# Antibody Fv mutations against a yippee-like protein

The target is a yippee-like protein from Saccharomycetales.

Target sequence: MGVQFNKYLSGSQIYCCKNCRTHLAFDHDVESRDFTGVLGKAYLITYLVNVTFGPLETRPMMTGEFQVRDVACRFCSKNVGWIYVESFKSSEKYKVGKYILETRAIDTIRG

Starting antibody, heavy chain then light chain, each numbered sequentially from its first residue: VH: QVQLQQSGPELEKPGASVKISCKASGYTFDDYNMNWVKQSHGKSLEWIGLINPLSGKTSYNQKFRGKATLTVDKSSSTAYMDLLSLTSEDSAVYFCAREDIYYRALDYWGSGTPVTVSS VL: DIELTQSPAIMSASPGEKVTMTCSASSSVYNLHWYQQKSGTSPKRWIYDATELNSGVPGRFSGSGSGNSYSLTISSVEAEDDATYYCQQRGSRGATFGSGTKVEIK

In silico complex, binder last:
Amino acid sequence: MGVQFNKYLSGSQIYCCKNCRTHLAFDHDVESRDFTGVLGKAYLITYLVNVTFGPLETRPMMTGEFQVRDVACRFCSKNVGWIYVESFKSSEKYKVGKYILETRAIDTIRG
Amino acid sequence: QVQLQQSGPELEKPGASVKISCKASGYTFDDYNMNWVKQSHGKSLEWIGLINPLSGKTSYNQKFRGKATLTVDKSSSTAYMDLLSLTSEDSAVYFCAREDIYYRALDYWGSGTPVTVSS
Amino acid sequence: DIELTQSPAIMSASPGEKVTMTCSASSSVYNLHWYQQKSGTSPKRWIYDATELNSGVPGRFSGSGSGNSYSLTISSVEAEDDATYYCQQRGSRGATFGSGTKVEIK
Repeated sequence: MGVQFNKYLSGSQIYCCKNCRTHLAFDHDVESRDFTGVLGKAYLITYLVNVTFGPLETRPMMTGEFQVRDVACRFCSKNVGWIYVESFKSSEKYKVGKYILETRAIDTIRG
Repeated sequence: QVQLQQSGPELEKPGASVKISCKASGYTFDDYNMNWVKQSHGKSLEWIGLINPLSGKTSYNQKFRGKATLTVDKSSSTAYMDLLSLTSEDSAVYFCAREDIYYRALDYWGSGTPVTVSS
Repeated sequence: DIELTQSPAIMSASPGEKVTMTCSASSSVYNLHWYQQKSGTSPKRWIYDATELNSGVPGRFSGSGSGNSYSLTISSVEAEDDATYYCQQRGSRGATFGSGTKVEIK
């Protein structure tokens, strides 16, 4: 019977919601650590679980205009970042389908 | 409307190769991973792999490494799968399927391409 | 690799009966989906993210589960539910399908 905190992923590093400890991501899915979100440092990450998606918004950013949805923890509703849905600038399309994960919204669980 | 149009049936001999196409329409091809799935007659579905059309990056089921090669042609919005060194065990229906960006489920499927390998 | 075991492999039901099928994973998974495939057709996304019904799926269908144990339930089967149902997990680097549960409506 696996409760999240009773199972260790050997050699793995997990990110969880800072507020409720729900697992959100694996460290090995981080594509870049050189991003900035609304709360400060953020990761560009390719896979998130246990999240919900907010309304589609057009949002101006330093690198251009995007369509995004805010991403929140499914269990406590705290915002943890956003998903890039569309880029209007071809050099930024590589972000589409990927997430910003706010480092201030998460804690690390180490194996 | 999202549509995935697959190439028609293939009849091949053992040892040959075949290239199956999947032409996408009704959405931005570069924004969604394309998956490939095998279904042998009377058997379950097997995931072969996926390709990111923008980067060309692939991920394969270990069983199909060396058997299947996934590519795309972005200008024609077409995904391809090459099957190499065919044997009778490769006889199956092969589907392409688009991966949803939110939940990573396969939200749209092609009609399937039958491949028959006979001596 | 993660293995998905579906049970039962085949079941028969009469219209109006409740049916439940299971999908068990060899380790915990997070993105688990269900597909319906009728004979001679392509699979269709049916239930995604364990519990969410795809558009057009009748309300008699429901999904539940977490971790390594998941279920699909049809509260009152109808003739049109005659199909094979496959579960699928999607990890960060790949996917696995279950072996399927064939539902035959008598």

All structures and binding outcomes described here are computed predictions, and none has been measured.

## Step 1: light Y30N

The first mutation replaces light Y30, in CDR-L1, with asparagine. The variant is predicted to bind far more weakly than the starting antibody, which remains the reference. In the starting model, the Y30 ring packs against target V49. The variant yields no reliable pose, so its new contacts cannot be read. A likely reason for the drop is that asparagine is smaller and more polar, and covers a valine less well than tyrosine does.

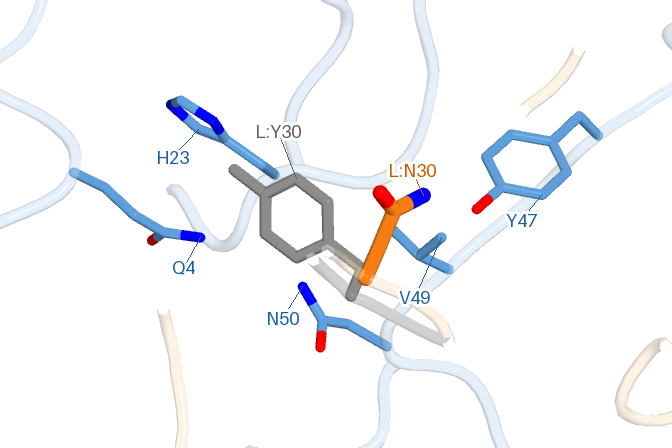
Light Y30N laid onto the earlier design's pose, with the old side chain in gray, the new one in orange and target residues Q4, H23, Y47, V49 and N50 in blue. Dashes in these pictures mark polar contacts in a single prediction; the text goes by what most predictions agree on, which may be fewer bonds.

## Step 2: light E52K + N54D

Two CDR-L2 mutations are made together: light E52 becomes lysine and light N54 becomes aspartate. The pair scores above the reference and becomes the new one, so both mutations are carried forward. Neither position has a lasting contact with the target before or after the change. The contacts therefore do not explain the gain, and nothing here shows whether one mutation or both produce it.

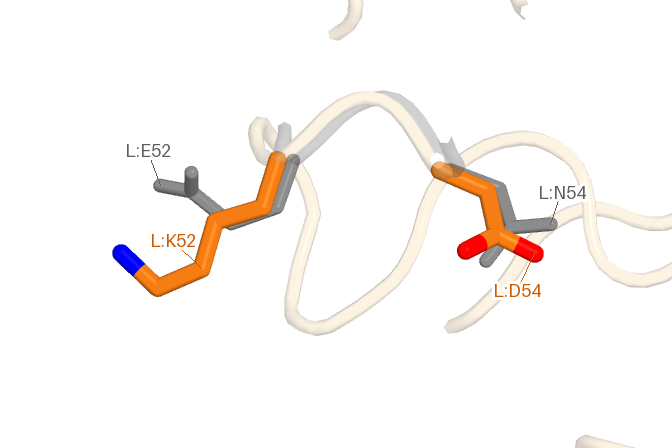
Close-up of light E52K + N54D, with no target residue near enough to be drawn.

## Step 3: heavy D31Y

Heavy D31, in CDR-H1, becomes tyrosine. The modelled interaction gets stronger, and D31Y joins the reference. The original aspartate forms a salt bridge with target K93 and touches V96, but its negative charge also lies close to that of E86. Tyrosine gives up the salt bridge. In its place, the side chain hydrogen-bonds to E86 and to the backbone of S87, while packing on E86, K93 and V96. Removing a negative charge from beside E86 probably helps.

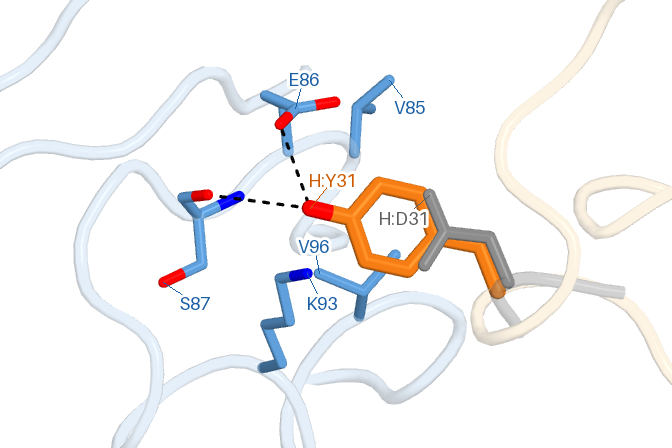
Close-up of heavy D31Y with target residues V85, E86, S87, K93 and V96.

## Step 4: heavy Y102R

Heavy Y102, in CDR-H3, becomes arginine. This variant scores far below the reference, which is unchanged. Y102 packs against target F53, R69, I83 and V85, hydrogen-bonds to R69 through its side chain and to Y99 through its backbone. Arginine still touches F53 and R69 but loses the other contacts, and nearby heavy I101 loses its contact with G97. Placing a second positive charge beside R69 is a plausible source of the penalty.

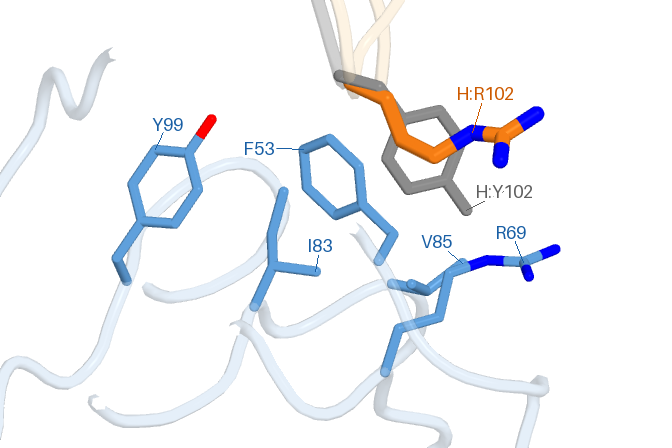
Close-up of heavy Y102R with target residues F53, R69, I83, V85 and Y99.

## Step 5: heavy Y31W

Heavy Y31, the tyrosine introduced in CDR-H1, becomes tryptophan. The variant is predicted to bind more weakly, and the reference keeps Y31. Tryptophan still packs on target E86, K93 and V96, yet both side-chain hydrogen bonds, to E86 and to the S87 backbone, are gone. Contacts made by heavy I101 with I83 and by the Y102 backbone with Y99 also disappear. Aromatic bulk alone does not seem to make up for the lost polar contacts.

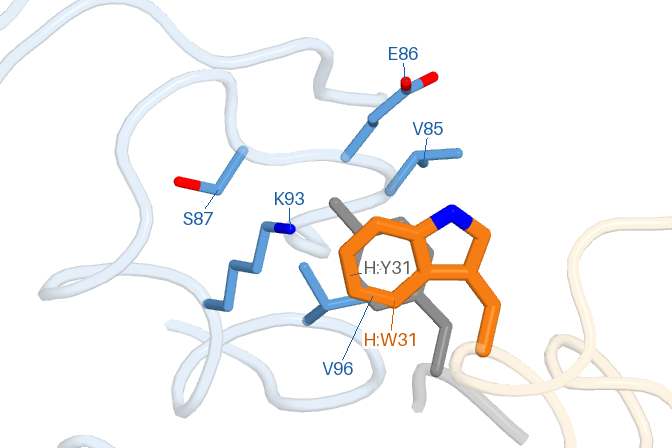
Close-up of heavy Y31W with target residues V85, E86, S87, K93 and V96.

## Step 6: light Y30Q + R90N

Light Y30 in CDR-L1 becomes glutamine, and light R90 in CDR-L3 becomes asparagine. Together they score below the reference, which stays in place. Q30 packs on target F26 and V49 and hydrogen-bonds to D29, so this position gains contacts. At position 90, the backbone hydrogen bond to Y47 is lost and nothing steady replaces it. That loss may contribute, but the paired design cannot separate the two effects.

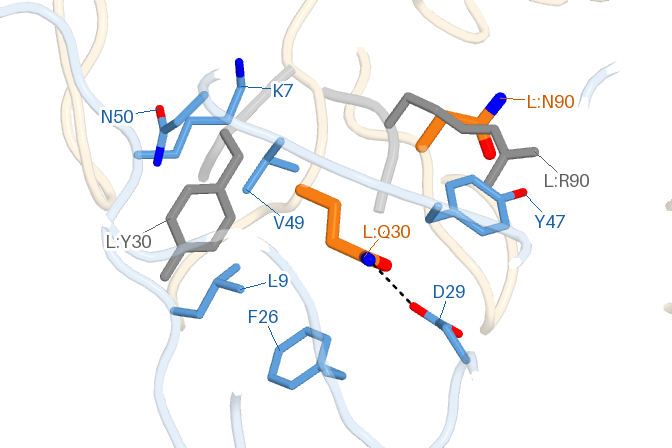
Close-up of light Y30Q + R90N with target residues K7, L9, F26, D29, Y47, V49 and N50.

## Step 7: heavy Y102N

Heavy Y102 is changed again, this time to asparagine. The predicted binding is far weaker, and the reference retains tyrosine. Of the tyrosine's contacts, only the packing on target F53 survives; those with R69, I83, V85 and Y99 are lost. Asparagine brings no charge, so a clash of charges cannot be the whole story at this position. Its small side chain probably leaves much of the surface once covered by the ring exposed.

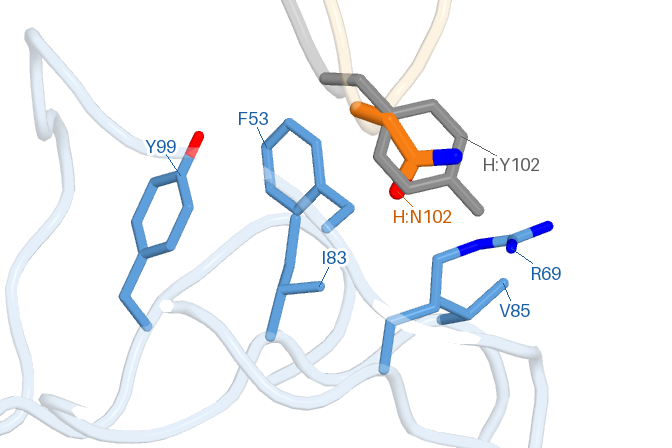
Close-up of heavy Y102N with target residues F53, R69, I83, V85 and Y99.

## Step 8: light S92F

Light S92, in CDR-L3, becomes phenylalanine. The modelled interaction gets much weaker, leaving the reference as it was. Serine hydrogen-bonds to target H28 and packs on Y47. Phenylalanine packs on A25, F26, Y47 and V49, a greasier set of contacts, but the whole pose shifts. On the heavy chain, Y31 loses its hydrogen bond to the S87 backbone and I101 its contact with I83. The larger side chain probably forces this rearrangement.

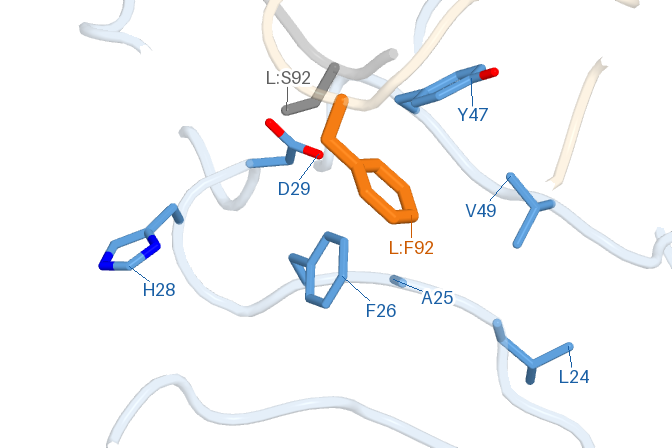
Close-up of light S92F with target residues L24, A25, F26, H28, D29, Y47 and V49.

## Step 9: heavy Y31N

Heavy Y31 becomes asparagine. The result is practically level with the reference, which is kept. Asparagine retains the hydrogen bond to target E86 and the contact with V96, while losing the packing on K93 and the hydrogen bond to the S87 backbone. Since tryptophan keeps the packing but fares worse, the polar link to E86 may matter more here than bulk.

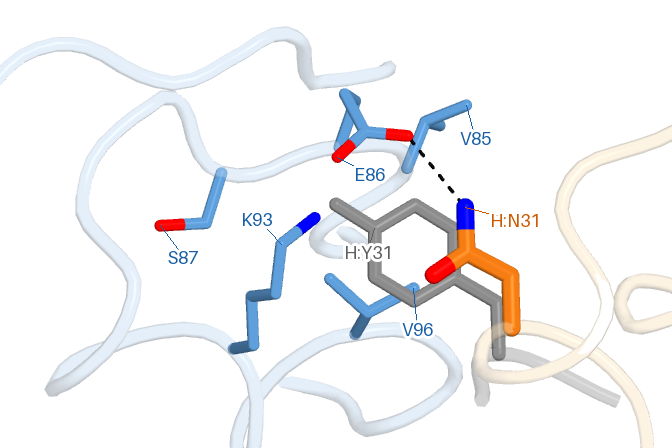
Close-up of heavy Y31N with target residues V85, E86, S87, K93 and V96.

## Step 10: heavy Y103P + light S27G

Heavy Y103 in CDR-H3 becomes proline, and light S27 in CDR-L1 becomes glycine. The pair is predicted to bind far more weakly, so the reference does not change. Y103 packs on target F53, whereas proline makes no steady contact. Neighboring Y102 also loses its hydrogen bond to R69 and its packing on I83 and V85. Light position 27 has no steady contact in either version. Proline's rigid backbone may disturb the loop, though the two mutations were not tested apart.

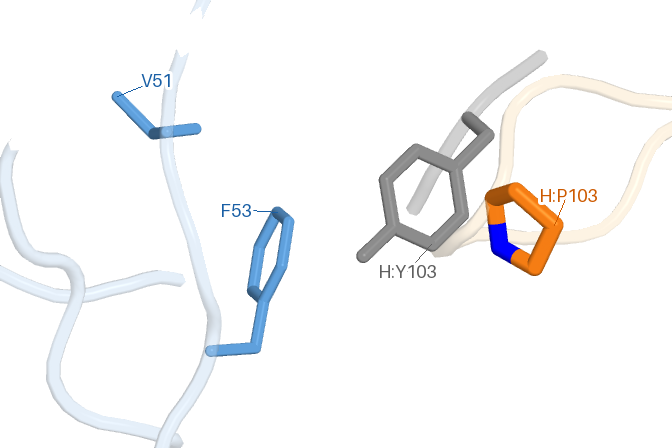
Close-up of heavy Y103P with target residues V51 and F53.

## Step 11: light S92Y

Light S92 becomes tyrosine. This scores below the reference, though the drop is smaller than with phenylalanine, and serine stays. Tyrosine packs on target H28 and D29 but loses serine's hydrogen bond to H28 and its contact with Y47. The light R90 backbone no longer bonds to Y47, nor does heavy R104 bond to the G97 backbone. As with phenylalanine, a large ring seems hard to fit here.

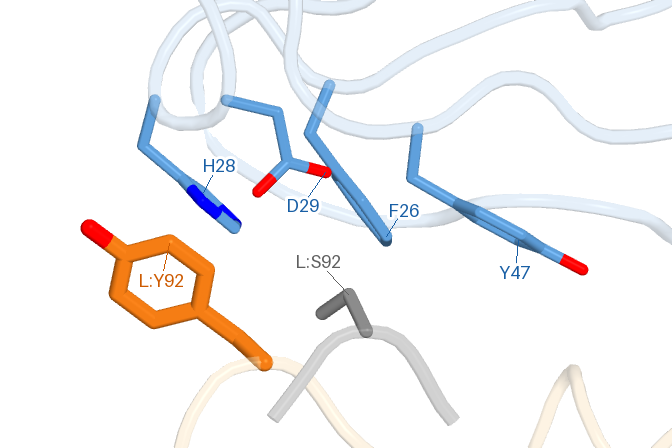
Close-up of light S92Y with target residues F26, H28, D29 and Y47.

## Step 12: light D49Y

Light D49, in CDR-L2, becomes tyrosine. The predicted binding is essentially unchanged, and the reference keeps aspartate. In this reference, D49 only grazes target R74. Tyrosine instead hydrogen-bonds to the backbone of N50. One modest contact appears to be exchanged for another.

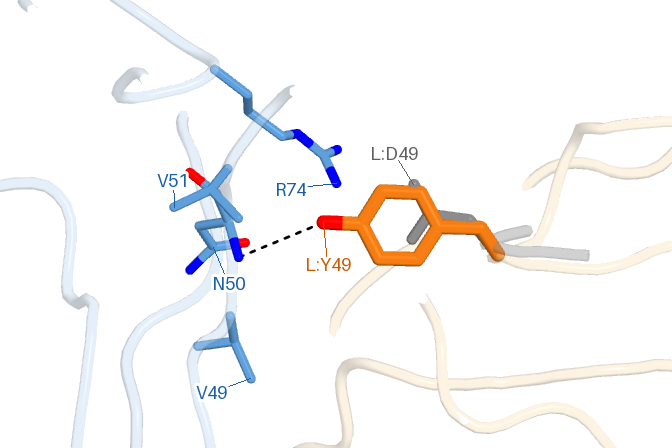
Close-up of light D49Y with target residues V49, N50, V51 and R74.

## Step 13: heavy Y31L

Heavy Y31 becomes leucine. The variant is predicted to bind more weakly, and the reference stands. Leucine packs on target K93 and V96 but cannot form the side-chain hydrogen bonds to E86 and the S87 backbone. Nearby heavy D30 gains a salt bridge with K93, which does not rescue the score. A purely nonpolar side chain probably leaves E86 without a partner.

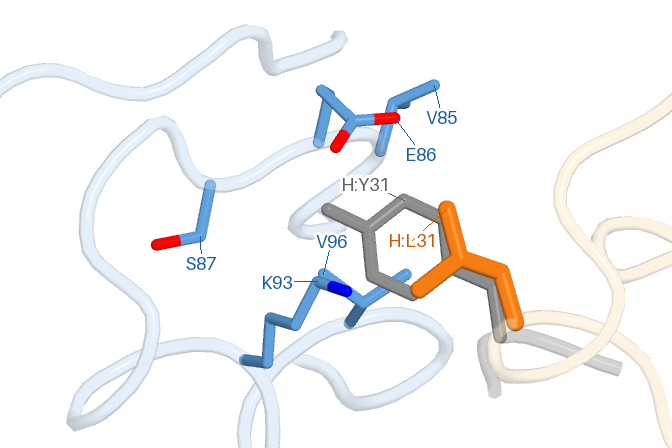
Close-up of heavy Y31L with target residues V85, E86, S87, K93 and V96.

## Step 14: heavy Y31F + light R90L

Heavy Y31 becomes phenylalanine, and light R90 becomes leucine. Together they score far below the reference, which is retained. No trustworthy pose emerges, so the new contacts are unknown. Phenylalanine lacks the hydroxyl that lets tyrosine hydrogen-bond, which may account for part of the loss, but the share due to R90L cannot be told.

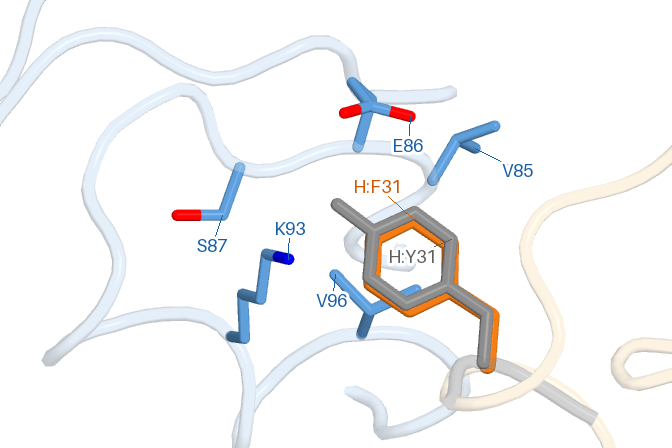
Heavy Y31F laid onto the earlier design's pose, with target residues V85, E86, S87, K93 and V96.

## Step 15: heavy R104Y

Heavy R104, in CDR-H3, becomes tyrosine. The score barely differs from that of the reference, which keeps arginine. R104 hydrogen-bonds to the backbones of target T46 and G97. Tyrosine packs on Y47 and hydrogen-bonds to the L48 backbone and to Y99. The new contacts seem to offset the old ones, as both side chains can combine bulk with hydrogen bonding.

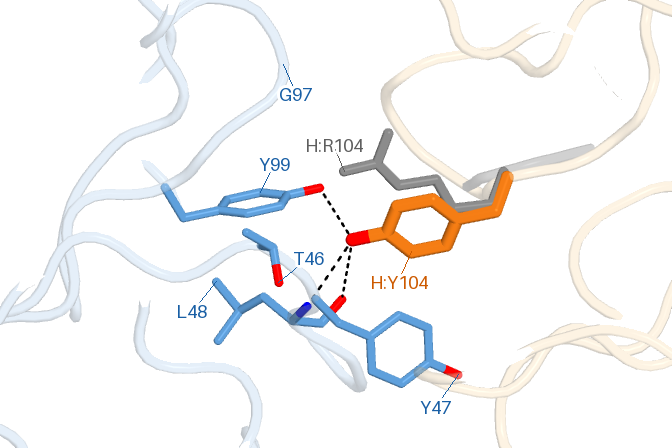
Close-up of heavy R104Y with target residues T46, Y47, L48, G97 and Y99.

## Step 16: light N31W

Light N31, in CDR-L1, becomes tryptophan. The modelled interaction gets stronger, and N31W enters the reference. Asparagine hydrogen-bonds to target Y47 and packs on it; tryptophan drops the hydrogen bond but packs on both Y47 and V49. Light Y30 now contacts D29, and heavy R104 packs on Y47, although the R90 and Y102 backbone hydrogen bonds are lost. The broad aromatic surface probably suits this tyrosine and valine.

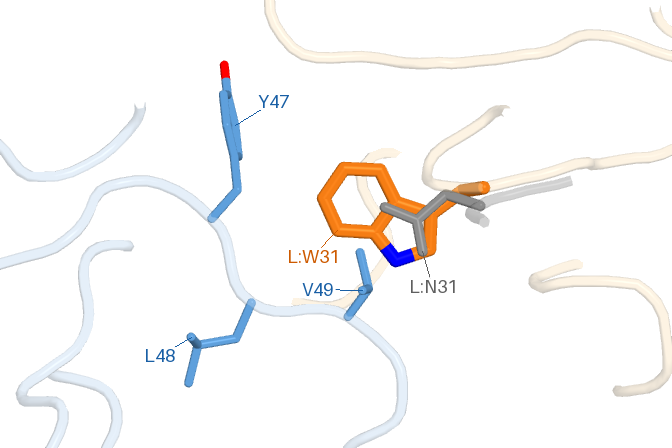
Close-up of light N31W with target residues Y47, L48 and V49.

## The best design

The best design carries heavy D31Y with light N31W, E52K and N54D, and is predicted to bind far more tightly than the starting antibody.

Final antibody, heavy chain then light chain: VH: QVQLQQSGPELEKPGASVKISCKASGYTFDYYNMNWVKQSHGKSLEWIGLINPLSGKTSYNQKFRGKATLTVDKSSSTAYMDLLSLTSEDSAVYFCAREDIYYRALDYWGSGTPVTVSS VL: DIELTQSPAIMSASPGEKVTMTCSASSSVYWLHWYQQKSGTSPKRWIYDATKLDSGVPGRFSGSGSGNSYSLTISSVEAEDDATYYCQQRGSRGATFGSGTKVEIK

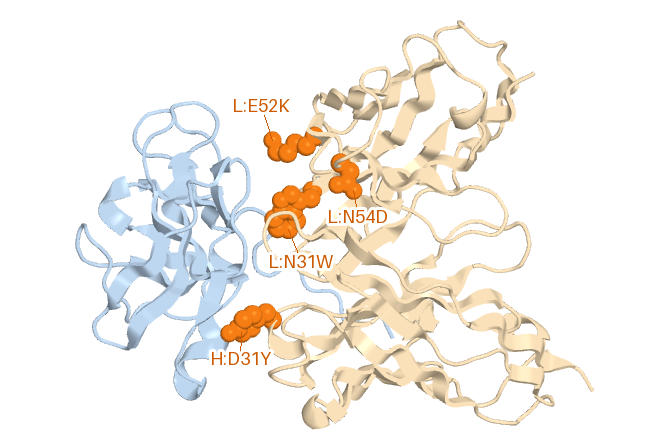
The whole final complex, with the target in pale blue, the binder in pale orange and the side chains that differ from the start as orange spheres.

## What this target favors in a binder

The predictions favor an aromatic residue that can also hydrogen-bond at heavy 102, where it meets target F53, R69, I83 and V85. Arginine and asparagine both fail badly there, so positive charge and small polar side chains are best avoided. Heavy Y103 packs on F53 and is probably worth keeping, though its only test came with a second mutation.

Heavy 31 needs a side chain that can hydrogen-bond to E86 without carrying a negative charge. Tyrosine and asparagine score alike, while tryptophan and leucine, which lack that bond, score lower. Heavy 104 tolerates arginine or tyrosine.

On the light chain, the predictions favor tryptophan over asparagine at position 31, against Y47 and V49. Tyrosine suits position 30; asparagine is much worse, and glutamine was tried only alongside another mutation. Position 92 calls for a small residue such as serine, because both large aromatics weaken the predicted binding. Position 49 accepts aspartate or tyrosine. R90 is best left alone, on weaker evidence, since both its replacements came with other mutations. The gain from E52K + N54D is worth keeping as a pair, but the contacts offer no general rule for it.